# Fitting a nanobody to a helical face of PTS subunit IIA

A helical surface crowded with acidic side chains poses a chemical problem: a binder must replace the water around each charge it covers while reaching the nonpolar patches between them. Here that surface belonged to subunit IIA of the PTS lactose/cellobiose transporter from Enterobacterales.

Target sequence: MDMEATVMELIINAGESRSLAMQALQAARKGVWQDVDRLMQDAADAAKRAHDVQTMLIGMAEGCGKV

Starting nanobody (VHH): QVQLVESGGGLVQAGDSLRLSCAASGRTDSPYFMGWFRQALGKEREFVAVISGYGGSTYYTDSVKGRFTISRDNAKNTVYLQMNSLKPEDTAVYYCARLDRNYFGGFHNEKAYDYWGQGTQVTVSS

Computed backbone of the complex, before any changes:
């Protein structure tokens, strides 16, 4: 497992989640409610992906000690 | 169903630039992370680059950092790979791929990708 790529994957997915939540707020200001629902779901999915990557990193630390 | 079509490959000399395009058919409401992979003759397919769904983040394999740039235009449903300072070692079939939302093995792993294009040949002569 490539540690650098895995850490970057965590960072990228967490950032994507934040960006999507901000975009959902902009869509809400415009009254585009279909976009709000989609963007919020996409943000939740990105947050879940970031959490899954974080869990993988924790498992690596526990299995191999400190890296 | 999604179709990915790569274009822009060709024969160039070392030091030249090429820009590959990956057009996605089938509109989705939510853009996916998209990746580029390449496969040289007789070798396994290897990760080149990935871009986030809304285009804010990218990651590259070490051998192309500083030379290749991945980008996207979501209005056109298209992803690009700008390849500068090409070397003979970059000779390969280049594939565009879509990251599965429930992927395993990380976004640098080809098994994480659920749809693939047919590939476009890039040949770099010395």
């Amino acid at each position: 497992m490539d540690m650098e790529a895995t850490v970057m994957e965590l960072i990228i997915n967490a950032g994507e989640s934040r960006s999507l939540a901000m975009q959902a707020l902009q869509a809400a200001r415009k009254g585009v409610w279909q976009d709000v629902d989609r963007l919020m779901q996409d943000a939740a999915d990105a947050a879940k992906r970031a959490h899954d990557v974080q869990t993988m990193l924790i498992g690596m630390a526990e299995g191999c000690g400190k890296v | 169903q999604v179709q990915l079509v790569e274009s822009g490959g060709g024969l160039v000399q070392a030091g030249d630039s090429l820009r590959l395009s990956c057009a996605a058919s089938g509109r989705t409401d939510s853009p996916y992370f998209m990746g580029w992979f390449r496969q040289a003759l007789g070798k396994e397919r290897e990760f080149v680059a990935v871009i986030s769904g809304y285009g804010g983040s990218t990651y590259y394999t070490d051998s192309v950092k500083g030379r290749f740039t991945i980008s996207r235009d979501n209005a056109k449903n298209t992803v690009y790979l700008q390849m500068n300072s090409l070397k003979p070692e970059d000779t390969a079939v280049y594939y565009c791929a879509r990251l599965d939302r429930n992927y395993f093995g990380g976004f640098h792993n080809e098994k994480a990708y659920d749809y693939w294009g047919q590939g476009t040949q890039v040949t770099v002569s010395s």

All structures were predicted, and effects on binding were inferred by scoring their interfaces, with nothing measured. Numbering runs sequentially along each chain. Each mutant was made from, and compared with, the best design so far, called the baseline.

## Mutant 1

S57I in CDR2, with G106K and F107W in CDR3, gave a large predicted loss. S57 and F107 had rested on target I12, and the F107 backbone had hydrogen-bonded to target E9. The mutant could not be placed reliably, so crowding by the larger side chains was only a possibility.

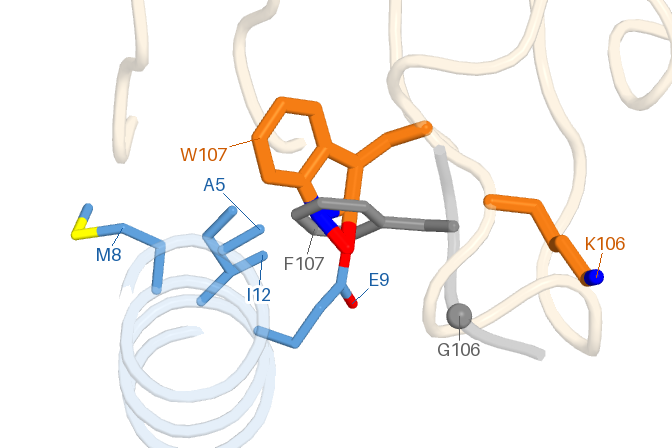
F107W and G106K near target E9 and I12, with old side chains gray, new ones orange and target residues blue. Dashes in these pictures mark polar contacts in a single prediction; the description keeps to bonds found in a majority of the models.

## Mutant 2

Y54V in CDR2 and H108Y in CDR3 scored above the baseline, and both were kept. Valine gave up target Q23 but retained contact with L20 and the backbone hydrogen bond to E16. The longer Y108 stayed against target A5 and added a hydrogen bond to T6, a plausible but unisolated source of the gain.

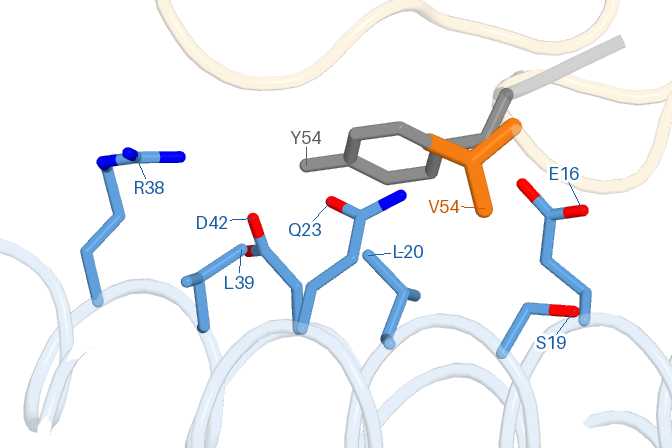
Y54V beside target E16, L20 and Q23.

## Mutant 3

S57V with Y108V was far inferior by the score. V57 still lay against target I12, whereas V108 lost the bond to target T6 and only grazed A5. Valine probably lacked the reach and hydroxyl useful at 108, although S57V may have contributed.

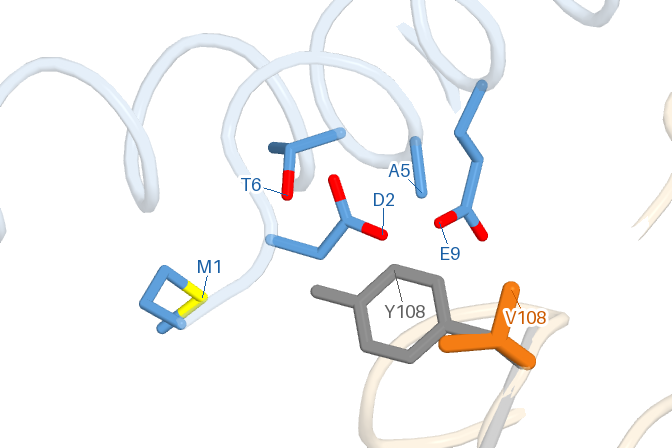
Y108V near target A5 and T6.

## Mutant 4

D29E and F33L in CDR1, plus V54T, scored far below the baseline. D29 had engaged target R38, F33 had covered target I12, N13 and E16, and V54 had met target E16 and L20. No dependable complex emerged to show which change mattered.

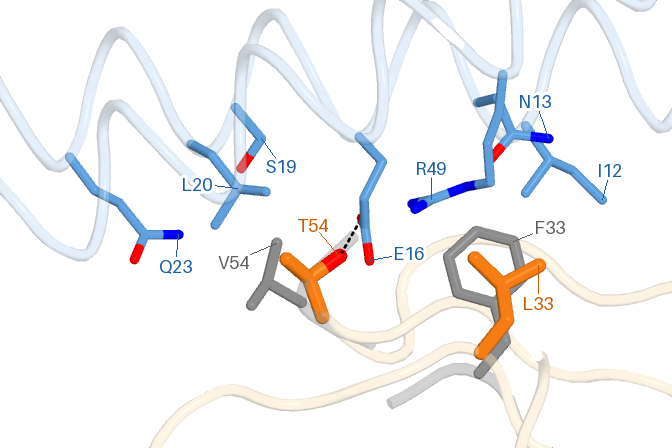
V54T and F33L near target I12, N13, E16 and L20.

## Mutant 5

Combining D29E, V54Y and G55T brought a predicted loss. T55 added a hydrogen bond to target E16, and Y54 regained target Q23. However, E29 left target R38, and S30 lost its bonds to target R38 and D42, suggesting that CDR1 surrendered more than CDR2 gained.

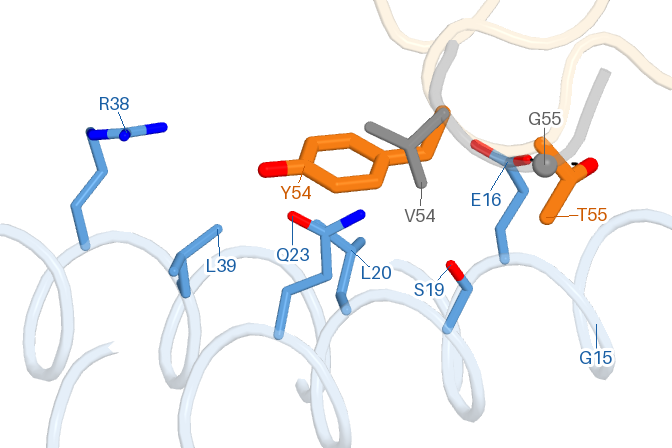
V54Y and G55T beside target E16, L20 and Q23.

## Mutant 6

The pair D29E and G53N was inferior by the score. N53 preserved the backbone bond to target E16, but E29 and S30 again disengaged from target R38. Glutamate's extra carbon may have fitted poorly despite the unchanged charge.

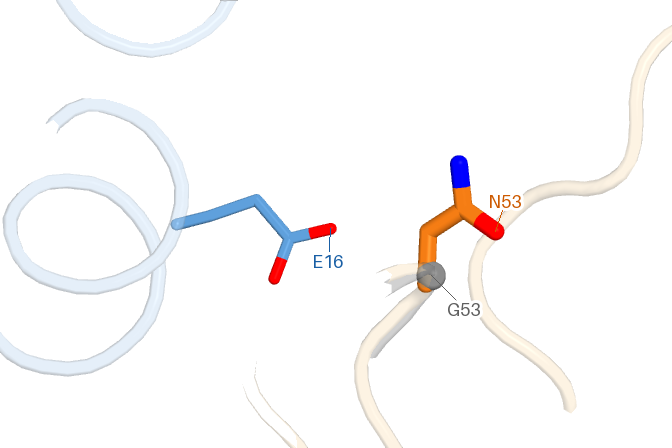
G53N next to target E16.

## Mutant 7

S30L in CDR1 with G105L in CDR3 scored below the baseline. L30 leaned on target R38 but, lacking a hydroxyl, lost serine's bonds to R38 and D42. Binder D29 also released that arginine. L105 found no stable partner where glycine had brushed target E9.

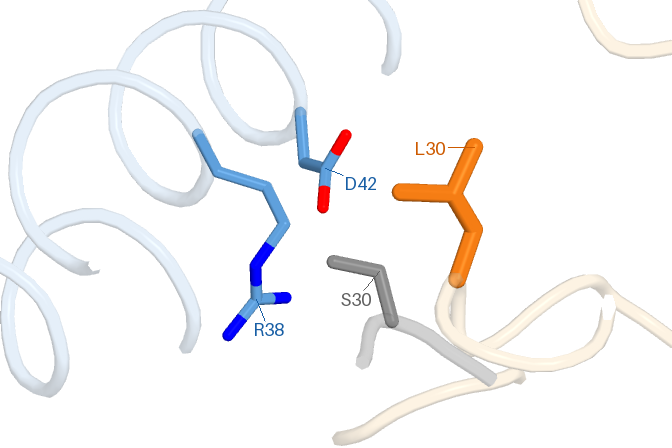
S30L beside target R38 and D42.

## Mutant 8

G53P, V54A and Y103F produced a large predicted loss. The backbones at 53 and 54 had bonded to target E16, and Y103 in CDR3 to target E9 and N13. Proline lacks a backbone NH and phenylalanine a hydroxyl, so lost donors were a plausible cause, though the mutant's placement was uncertain.

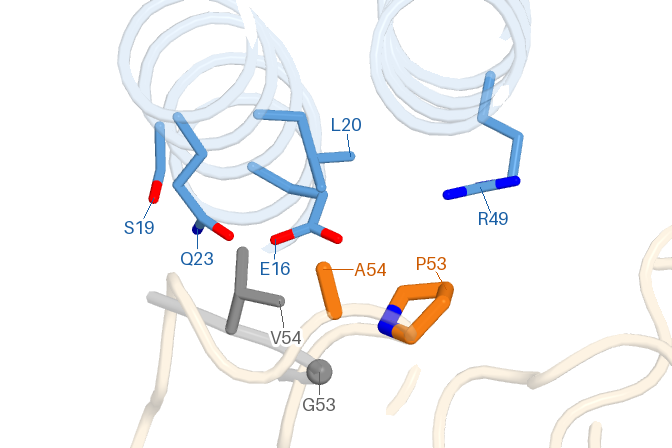
V54A and G53P near target E16 and L20.

## Mutant 9

S52A with R101K scored about level with the baseline and was not adopted. A52 in CDR2 lost the hydrogen bond to target E16, apparently at little cost. In CDR3, K101 reproduced arginine's salt bridge with target D42 and backbone bond to target R49.

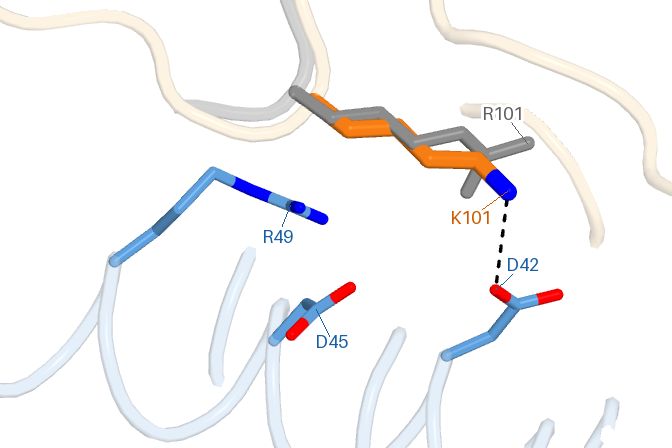
R101K near target D42, D45 and R49.

## Mutant 10

With S30G and F107Y, the design was far inferior by the score. Glycine removed the hydroxyl that had bonded to target R38 and D42, while tyrosine added one to a ring lying against target E9 and I12. Without a trustworthy complex, the cause stayed unresolved.

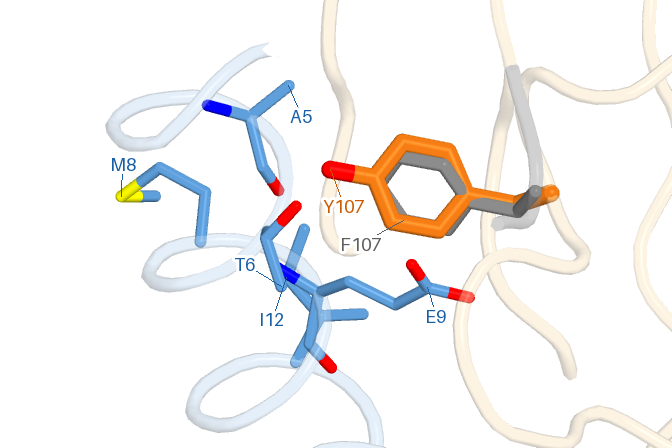
F107Y laid onto the earlier design's pose, near target E9 and I12.

## Mutant 11

G55I in CDR2 and F104K in CDR3 delivered a predicted gain and entered the baseline. Isoleucine kept the backbone bond to target E16 and covered target G15 and S19, where glycine leaves room on the helix. K104 only skimmed target M56, replacing a ring with no stable contact. The new packing seemed the likelier benefit, and the gain came despite CDR1 losing target R38.

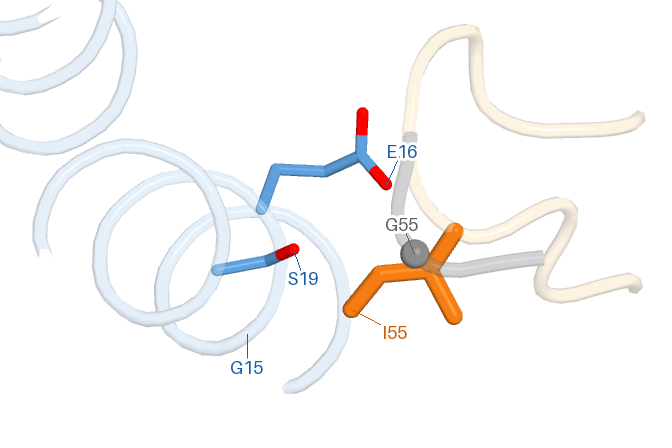
G55I beside target G15, E16 and S19.

## Mutant 12

I55P, T58F and F107L together scored far below the baseline. Proline could not donate isoleucine's backbone bond to target E16, leucine removed the ring from target E9 and I12, and F58 added bulk where threonine had hardly reached I12. Any could have mattered, as no reliable arrangement was found.

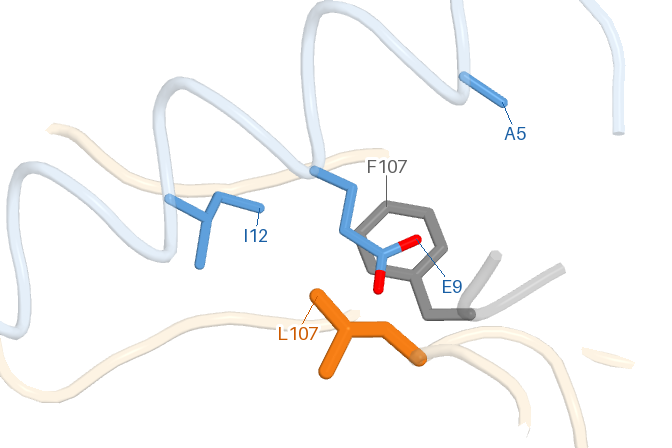
F107L near target A5, E9 and I12.

## Mutant 13

D29V and D100P left the score essentially unchanged and were set aside. Neither position held a persistent target contact before or after, which may explain the tolerance. Neighboring binder R101 gained a backbone bond to target R49 without evident benefit.

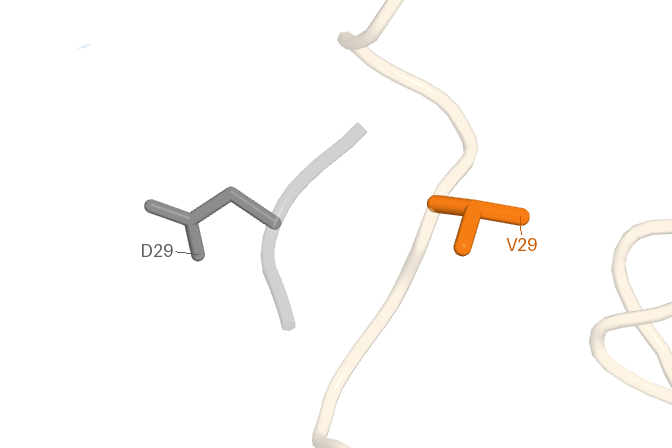
D29V, with the old binder laid onto the new pose and no target residue close enough to draw.

## Mutant 14

S52Y plus F107N led to a large predicted loss. A bulky ring replaced the serine bonded to target E16, and a small amide replaced the ring on target E9 and I12. Crowding and lost packing were both conceivable, but the modelled complex was too uncertain to tell.

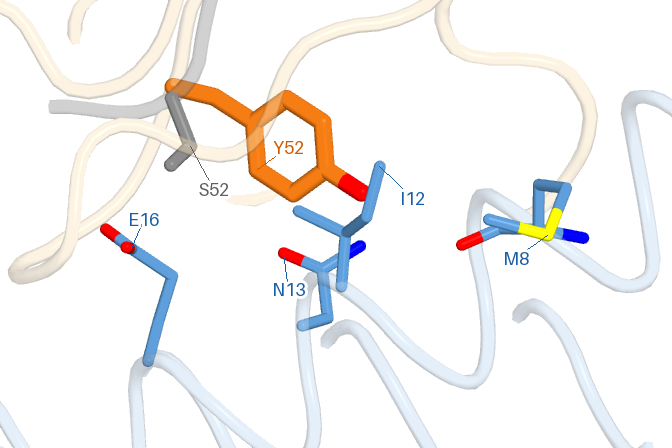
S52Y laid onto the earlier design's pose, near target I12, N13 and E16.

## Mutant 15

The swaps I55T, N102R and K104S were far inferior by the score. T55 touched target E16 but left G15 and S19, and binder positions 53 to 55 lost their backbone bonds to E16. Position 102 stayed unengaged and 104 marginal, pointing to CDR2 as the probable trouble.

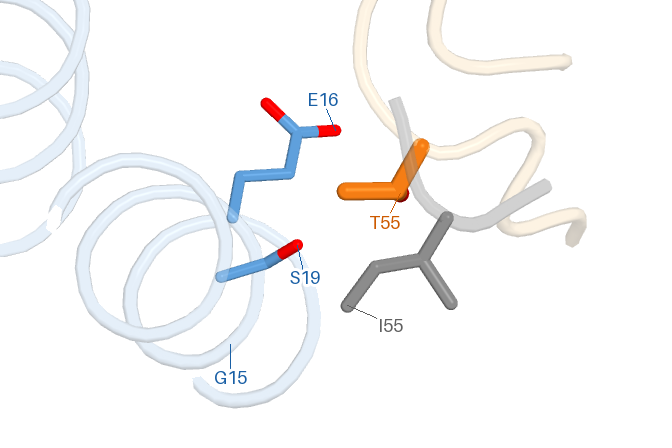
I55T beside target G15, E16 and S19.

## Mutant 16

I55H and Y59V, both in CDR2, scored far below the baseline. Histidine kept the packing and added hydrogen bonds to target S19 and the G15 backbone. V59, however, lost tyrosine's packing on target A5 and M8, and Y108 lost its bond to target T6. Those losses may have outweighed the new bonds.

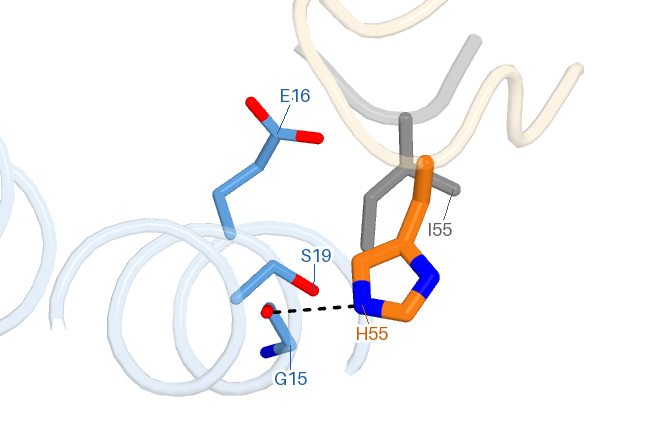
I55H near target G15, E16 and S19.

## Mutant 17

D100P, R101K and N109R in CDR3 were superior by the score and became part of the baseline. Where R101 had become disengaged, K101 formed a salt bridge with target D42 and a backbone bond to R49. CDR1 regained target R38 and D42, although G53 lost its bond to target E16. P100 remained out of contact, and R109 just reached target M56.

Loop stiffening or added positive charge may have helped. Yet D100P and R101K had each appeared in a neutral mutant, so no single swap earned the credit.

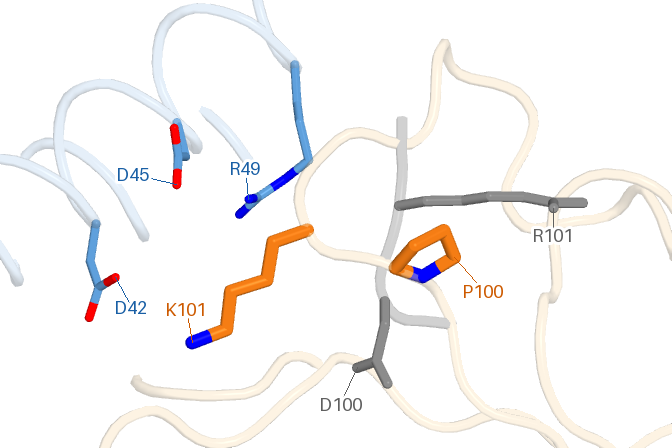
R101K and D100P near target D42, D45 and R49.

## Mutant 18

V54Y with K104S roughly tied the baseline and was not retained. Y54 kept its backbone bond to target E16 and added bonds to target R38 and D42. S104 met target D52 and removed a positive charge near target K48. These favorable-looking contacts did not explain the flat result.

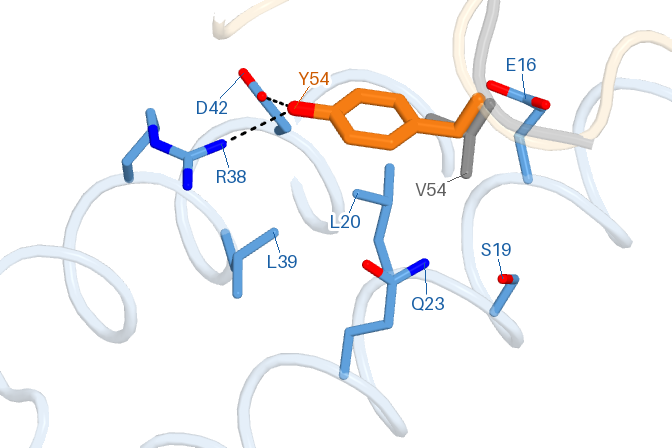
V54Y among target E16, L20, R38 and D42.

## Mutant 19

F33I, K101S and G105A resulted in a predicted loss. I33 withdrew from target I12 and E16, uncharged S101 lost the salt bridge with target D42, and D29 released target R38. A105 packed against target D52, V53 and M56 more fully than glycine had, apparently without compensating.

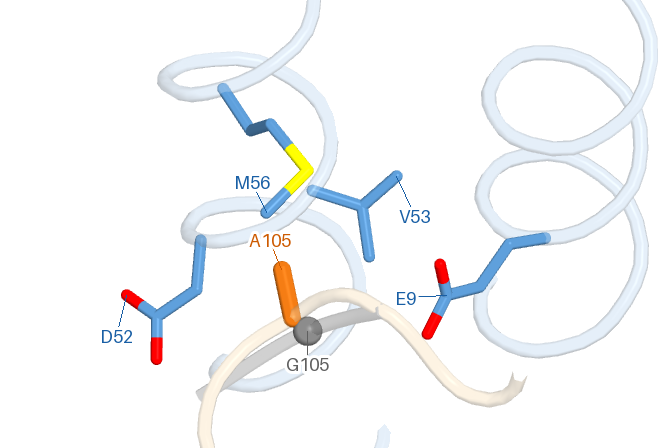
G105A near target D52, V53 and M56.

## The best design

Mutant 17 was the best overall and scored far above the start, carrying Y54V, G55I, D100P, R101K, F104K, H108Y and N109R.

Final sequence: QVQLVESGGGLVQAGDSLRLSCAASGRTDSPYFMGWFRQALGKEREFVAVISGVIGSTYYTDSVKGRFTISRDNAKNTVYLQMNSLKPEDTAVYYCARLPKNYKGGFYREKAYDYWGQGTQVTVSS

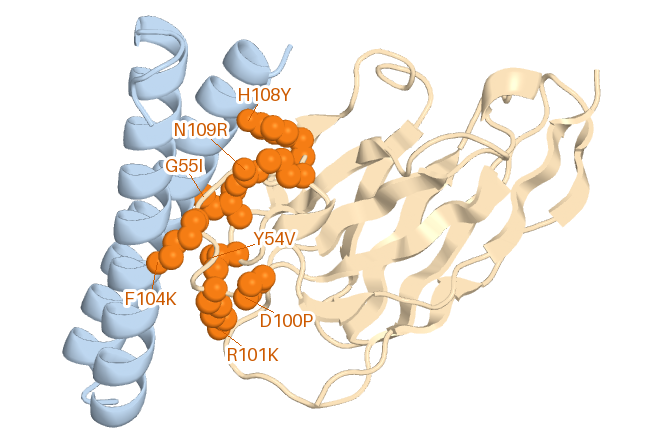
The final complex, with the target pale blue, the binder pale orange and side chains that differ from the start as orange spheres.

## What this target wants from a binder

The predictions favored hydrogen bonds to the target's acids, bordered by nonpolar packing. Around target E16, that meant free backbone NH groups at binder 54 and 55, valine or tyrosine at 54, and isoleucine at 55 over target G15 and S19. Target E9 was met by binder Y103 and the backbones of G106 and F107. Target D42 paired with a small hydroxyl at binder 30 and a positive charge at 101, while binder D29 lay against target R38.

Aromatic rings supplied much of the packing: F33 and F107 on target I12, Y59 on target A5 and M8, and Y108 on target A5 with a bond to T6.

Because swaps came in groups, the warnings remained inferences. The predictions disfavored shrinking those rings, placing proline at 53 or 55, and introducing D29E or removing the S30 hydroxyl. Every mutant that altered F107 lacked a reliable complex, and added hydrogen bonds brought no predicted gain when established contacts such as those of S30 or Y59 were lost.